Edits to a minibinder against bacterial holo-[acyl-carrier-protein] synthase

Target sequence: MISGHVIGLGCDLCDIARVRGVWERQGDRFLEYTFTPGERAYCLGMRDPVPFLAARFAAKEAVAKAFGTGIGAELGWKSIEVYHGERGEPLVRLDTQGLALLAARGAKGVLLTLSHTDAMAMAVAALVMDPRNQSLV

Starting binder sequence: PSLKDQMYELVKENKDEDSNEAGEYILNKFLDAGVSKKEVVAIAISVLRRAESQNEFDILFYIAIKASQ

Structure prediction before any mutation:
Amino acid sequence: MISGHVIGLGCDLCDIARVRGVWERQGDRFLEYTFTPGERAYCLGMRDPVPFLAARFAAKEAVAKAFGTGIGAELGWKSIEVYHGERGEPLVRLDTQGLALLAARGAKGVLLTLSHTDAMAMAVAALVMDPRNQSLV
Amino acid sequence: PSLKDQMYELVKENKDEDSNEAGEYILNKFLDAGVSKKEVVAIAISVLRRAESQNEFDILFYIAIKASQ
């Protein structure tokens, strides 16, 4: 677990039925546009992938809100990859552009937590700064 | 009105149409007006949080996916 000062915070709620609907309508194009290969492989291994896809959708939105950018030119859907650590905890991997944005904010990392019910998926993301990164010179 | 507001209003106006047909119509309106594909994608993504129905959400994803190709 990363610790330090929180310098950005975001959350998002995602309707699982909405993700199911767009996948049904747009097909694999939706998955390929929105999720990394690793995220697709993990979620599609589940009996019902949609709650897990919805959680990742919420995670990407939450991370983008924590950066203050939203999903867009600076931080795309696939700039933010949710994966799991050795204990099964959700972790965030950023692409080159996302890592540059993280560094520009002075953050050492992104904390993420996920939850869902039968109907809704939720994510909370925090940008964390190492207190020792403050300049004293 | 901003390009984001213009796209949102077009999506709302077409929310009862087939999402692929509405998405194609709206995409072409923006391209014909000289808006780049990259900017259209950015606009569609930014408007997603304003979608009030499944079909509006579907239209916006159609636009974003199609413009990104």
């Amino acid at each position: 677990m990363i610790s330090g000062h929180v310098i950005g915070l975001g959350c998002d709620l995602c309707d699982i039925a909405r993700v199911r609907g767009v996948w049904e309508r747009q097909g694999d194009r939706f998955l390929e546009y929105t999720f990394t290969p690793g995220e697709r492989a993990y979620c599609l291994g589940m009996r019902d992938p949609v709650p897990f896809l919805a959680a990742r959708f919420a995670a990407k939105e939450a991370v983008a809100k924590a950066f203050g950018t939203g999903i867009g030119a600076e931080l795309g859907w696939k700039s933010i990859e949710v994966y799991h650590g050795e204990r099964g905890e959700p972790l965030v991997r950023l692409d080159t552009q996302g890592l540059a944005l993280l560094a520009a904010r002075g953050a050492k990392g992104v904390l993420l937590t996920l939850s869902h019910t039968d109907a809704m998926a939720m994510a909370v993301a925090a940008l964390v700064m190492d207190p020792r990164n403050q300049s004293l010179v | 009105p901003s390009l984001k507001d213009q796209m949102y209003e077009l999506v709302k106006e077409n929310k009862d149409e087939d999402s692929n047909e509405a998405g194609e119509y709206i995409l072409n309106k923006f391209l014909d007006a000289g808006v780049s594909k990259k900017e259209v994608v950015a606009i569609a993504i930014s408007v997603l949080r304003r979608a009030e129905s499944q079909n509006e959400f579907d239209i916006l994803f159609y636009i974003a996916i199609k413009a990104s190709q």

The site was a largely helical surface, with nonpolar and aromatic target residues (V22, F30, Y33, F57, I71, W77) bordered by polar ones (R18, R25, Q26, R29). The starting binder covered it with helices 3 and 4, while binder D18, S19 and N20 reached target R25 and Q26. All structures and outcomes were computed, and none came from experiment.

1. Predicted engagement of the target by the A51E/F57L variant waned, and the starting design remained the running best. Binder A51, in a loop, had hydrogen-bonded through its backbone to target R18, while binder F57, on helix 4, lay against target R18, V22 and F57. The variant could not be placed reliably, but leucine may have filled the ring's space poorly.

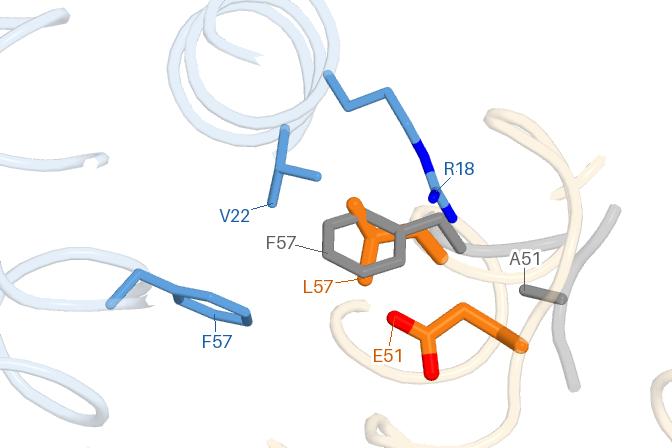
Binder F57L and A51E near target R18, V22 and F57, with old side chains gray, new ones orange and target residues blue. These views use one predicted model apiece and draw its polar contacts as dashes; the text counts only contacts that most of the models share.

2. With F61Y and Y62E introduced on helix 4, the running best was predicted to be the better binder by far. Binder F61 had nestled among target V22, F30, Y33 and F57, and binder Y62 against target Q26. No dependable complex emerged, though burying a hydroxyl in that greasy pocket was a plausible cost.

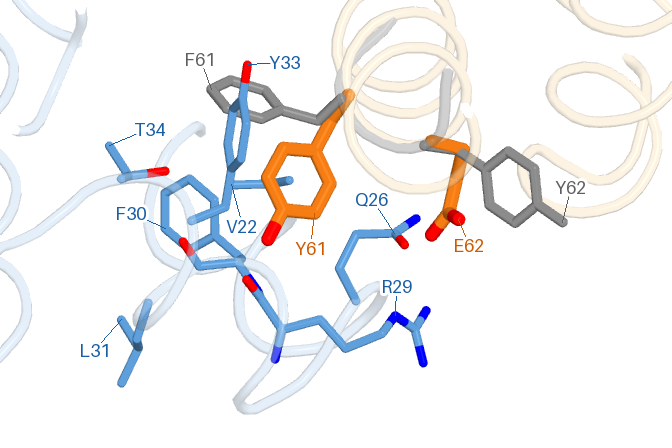
F61Y and Y62E, overlaid on the earlier pose, near target V22, Q26, F30 and Y33.

3. Against the running best, I45V and D58N were predicted to leave a much poorer binder. Binder I45 (helix 3) had touched target I71, and binder D58 (helix 4) target R25. The new placement was uncertain, so the shorter side chain and the lost charge beside an arginine both remained suspects.

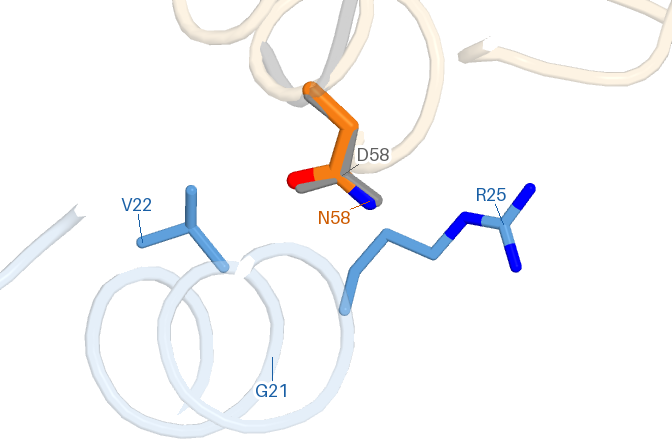
D58N, overlaid on the earlier pose, near target G21, V22 and R25.

4. Modelled engagement by the A51L/I65Y variant fell sharply. Both edits added bulk, at the binder loop bonded to target R18 and where helix 4 fitted among target Q26, R29, F30 and Y33. Crowding was possible, but there was no trustworthy pose to confirm it.

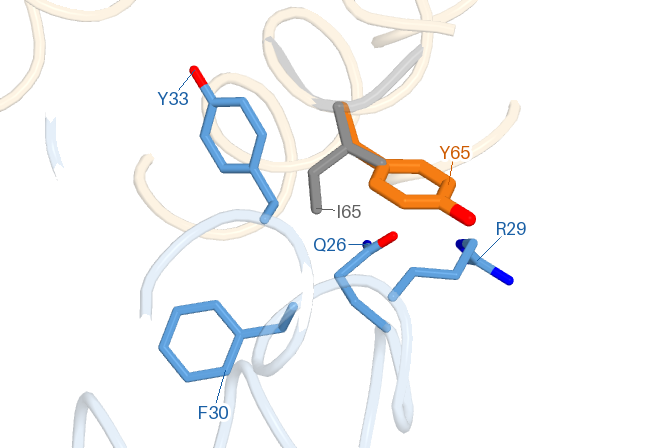
I65Y, overlaid on the earlier pose, near target Q26, R29, F30 and Y33.

5. Once I45N and S46K were made on helix 3, the running best was outperformed as a predicted binder. Binder N45 kept isoleucine's contact with target I71, leaned on target W77 and hydrogen-bonded to both Y33 and W77, whose polar ring substituents and ring atoms can suit an amide. Binder K46 only grazed target T69 and I71, where serine had made no steady contact, and binder V41 now met target Y33. The new bonds were the likeliest benefit, though neither edit was tried alone. Both were carried forward.

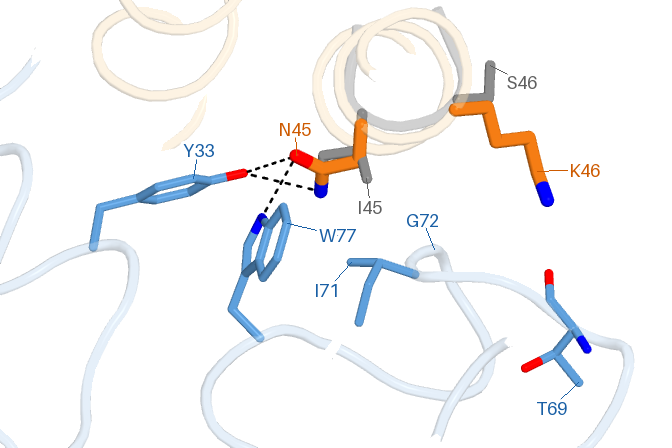
I45N and S46K near target Y33, T69, I71 and W77.

6. Relative to the new running best, Q54Y and F57D were predicted to give a far poorer binder. On helix 4, binder Q54 had hydrogen-bonded to the backbone of target R18, whereas tyrosine rested on target R25. Binder D57 formed a salt bridge with R18 but abandoned target V22 and F57. Binder D58 paired with R25, while binder D18, S19 and N20 lost their polar links. The new charge pairs apparently could not repay these losses.

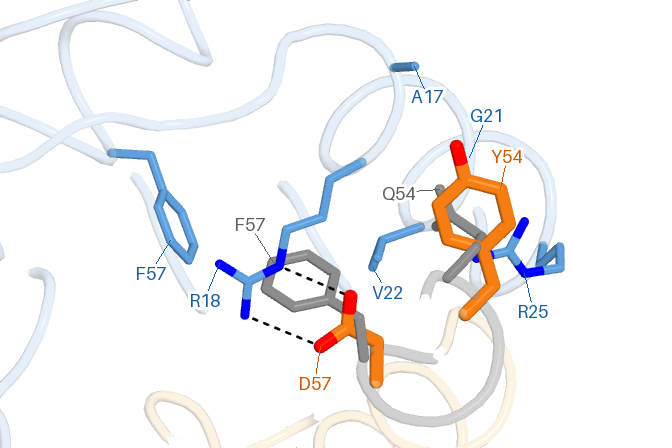
Q54Y and F57D near target R18, V22, R25 and F57.

7. Computed engagement by the S19R/Q54M variant dropped steeply. Binder S19, on helix 2, had hydrogen-bonded to target R25, so arginine risked repulsion there, and methionine lacked the amide that had bonded to target R18. Without a credible pose, both explanations were conjecture.

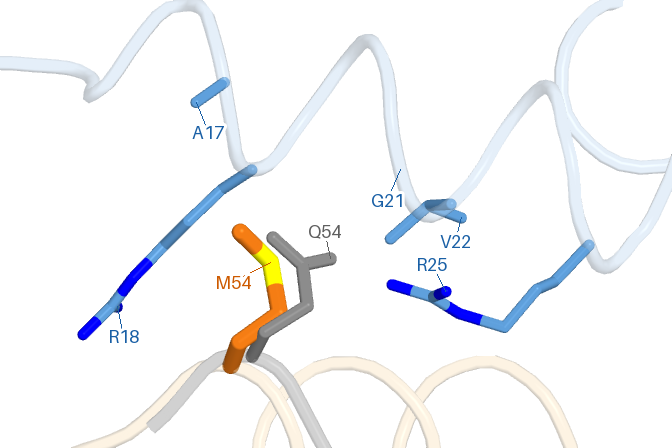
Q54M near target A17, R18, G21, V22 and R25.

8. When A42L accompanied Q54M, the running best remained the better predicted binder. On helix 3, binder L42 covered target G72 and A73, where alanine had just brushed A73. Binder M54 lay against target A17 and R18 without the backbone hydrogen bond, which the added nonpolar contact seemingly did not replace.

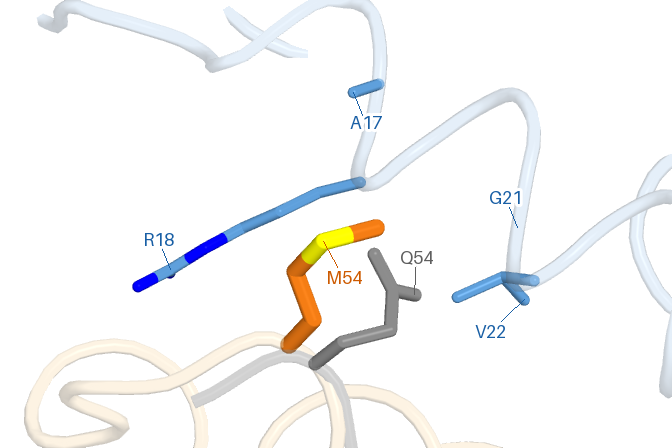
Q54M near target A17, R18, G21 and V22.

9. Compared with the running best, Q54Y and Y62R were expected to weaken binding. Binder Y54 contacted target D15, A17 and R18 and hydrogen-bonded to D15. Binder R62 added a hydrogen bond to its contact with target Q26, and binder D58 paired with target R25. However, binder Q54's bond to target R18 vanished, as did those from the backbone of binder A51 and E52, suggesting that this anchorage mattered more.

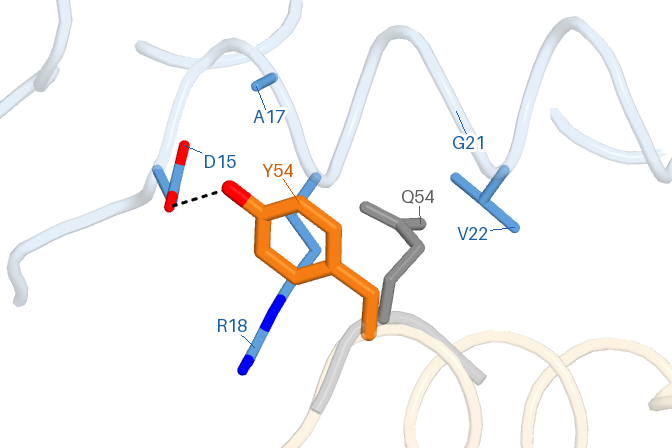
Q54Y near target D15, A17 and R18.

10. Predicted engagement by the S19A/L48V variant persisted essentially unchanged, and neither edit was kept. Binder A19 lost serine's hydrogen bond to target R25, while V48, on helix 3, still reached target W77 as leucine had. Binder A42 gained contact with target A73, and binder F61 with W77. The serine's bond thus looked dispensable, or was offset by these gains.

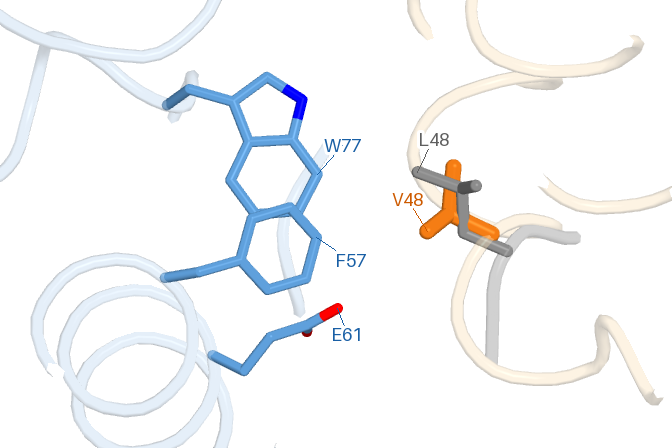
L48V near target F57, E61 and W77.

11. With S53F and Y62D in place, the running best was again predicted to bind better. Binder F53, in the loop, merely skimmed target R18, like serine. Binder D62 traded contact with target Q26 for a salt bridge to target R29, and binder D58 paired with target R25. Binder D18, S19 and N20 lost their bonds to R25 and Q26, which probably outweighed the gains.

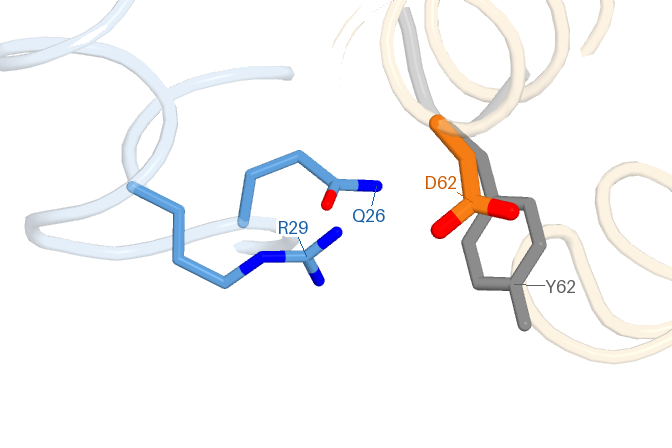
Y62D near target Q26 and R29.

12. Against the running best, F61I and A64R were predicted to leave a far poorer binder. The edits removed the binder's central ring and put a long, charged side chain where alanine had sat against target Y33. Either could have spoiled the fit of helix 4, but the complex was too uncertain to tell.

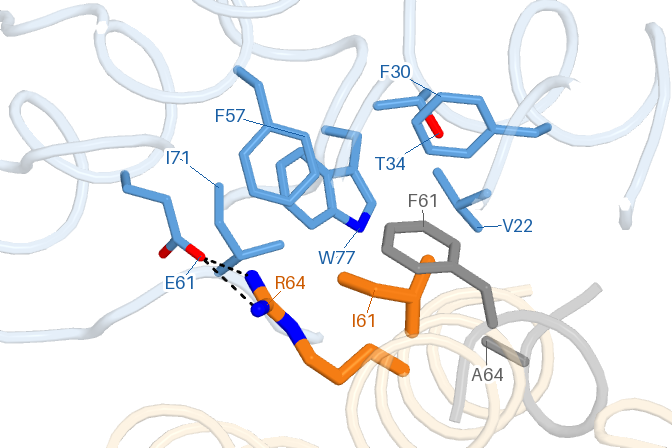
F61I and A64R near target V22, F30, F57 and W77.

13. Modelled engagement by the V41T/F61N variant declined greatly. Binder T41, on helix 3, preserved valine's contact with target Y33, and binder R49 newly touched target K65. Binder N61 still met target V22 and F30 but no longer Y33 or F57. A small polar residue in an aromatic pocket was the likelier cause.

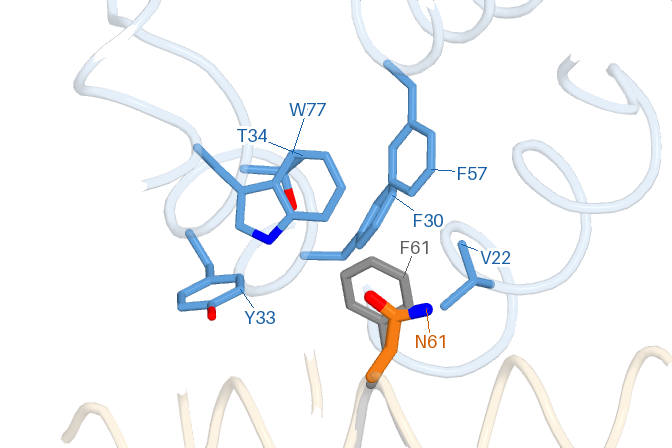
F61N near target V22, F30, Y33 and F57.

14. After D18W and N45M, the running best was by a wide margin the better predicted binder. In its loop, binder W18 found no steady partner in place of the salt bridge to target R25, and binder S19 also let go of R25. Binder M45 still touched target I71 and W77 but lost the hydrogen bonds to Y33 and W77. Although binder F61 reached W77, shedding polar bonds at both positions appeared costly.

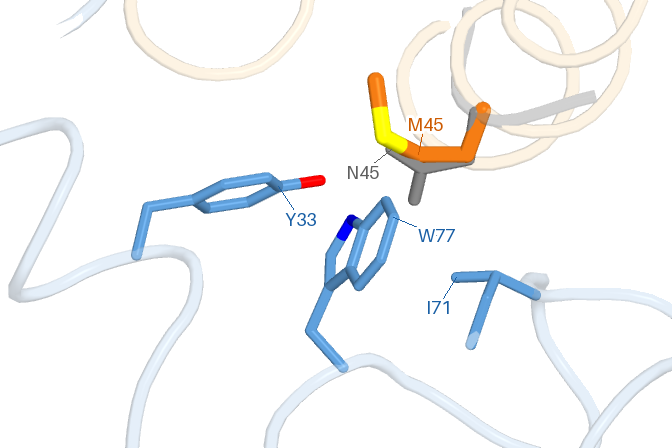
N45M near target Y33, I71 and W77.

15. Set against the running best, V41E and E52G were predicted to yield a far better binder. Binder E41 kept valine's contact with target Y33 and added a hydrogen bond, a carboxylate being a good acceptor for a tyrosine hydroxyl. Binder G52 lost a backbone bond to target R18, though glycine may have relaxed the loop. Binder Q54 gained contact with target G21 and binder F61 with target W77, while binder I65 left target F30. The credit could not be divided, and both edits were carried forward.

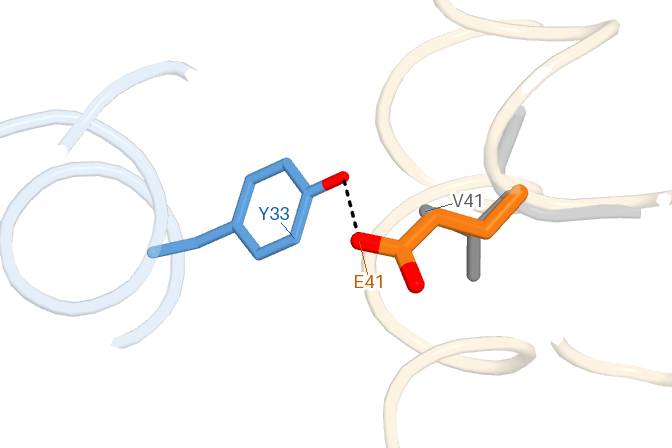
V41E beside target Y33.

16. Computed engagement by the S19G/F57Q variant fell far below that of the new running best. Binder G19 lost target R25, and binder Q57 retained target R18 and V22 but not F57. Binder G52 bonded to R18 and D58 to R25, while binder A51 lost its bond to R18 and K46 its bond to the backbone of target T69. Since alanine had been tolerated at binder position 19, the missing ring was the stronger suspect, although glycine can also loosen a helix.

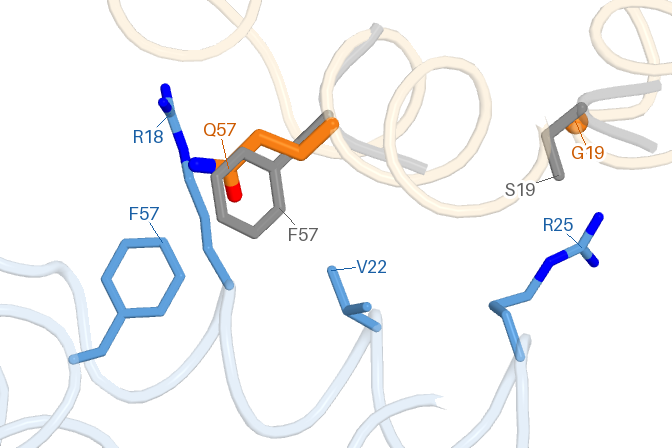
F57Q and S19G near target R18, V22, R25 and F57.

17. With Q54E and A64V introduced, the running best was predicted to bind far better than the variant. Binder E54 touched target A17 and R18, but could not donate a hydrogen bond to the R18 backbone and brought a like charge near target D15. Binder V64 stayed against target Y33, and binder I65 regained target F30. Binder N45 slipped from its snug contact with target W77, and binder K46 lost its bond to target T69. The charge was a plausible culprit, though valine's bulk could have contributed.

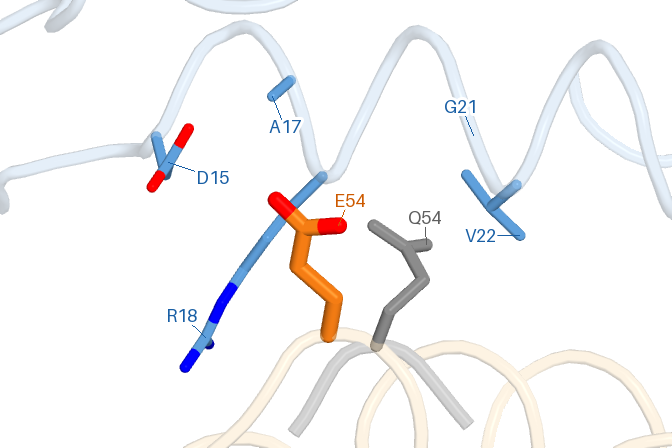
Q54E near target D15, A17 and R18.

The best design overall was variant 15, carrying V41E, I45N, S46K and E52G. It had a confidently modelled interface and was predicted to bind far better than the start.

Final binder sequence: PSLKDQMYELVKENKDEDSNEAGEYILNKFLDAGVSKKEVEAIANKVLRRAGSQNEFDILFYIAIKASQ

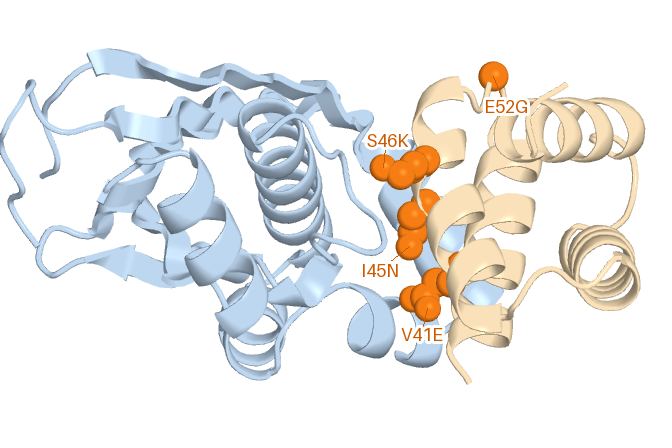
The final complex, with the target pale blue, the binder pale orange and side chains differing from the start as orange spheres.

Although edits were always paired, the predictions favored a consistent pattern. Phenylalanines at binder positions 57 and 61 covered the nonpolar patch around target V22 and F57, supported by compact binder A64 and I65 against target Y33. Helix 3 was best served by polar partners for the target's aromatic residues, binder E41 for Y33 and N45 for Y33 and W77, with binder K46 reaching the backbone of target T69. At the rim, the predictions favored a neutral amide at binder position 54 for the target R18 backbone, and keeping binder D18, N20 and Y62 against target R25 and Q26. They disfavored replacing either phenylalanine, placing an acid near target D15, and gaining salt bridges at the expense of established contacts.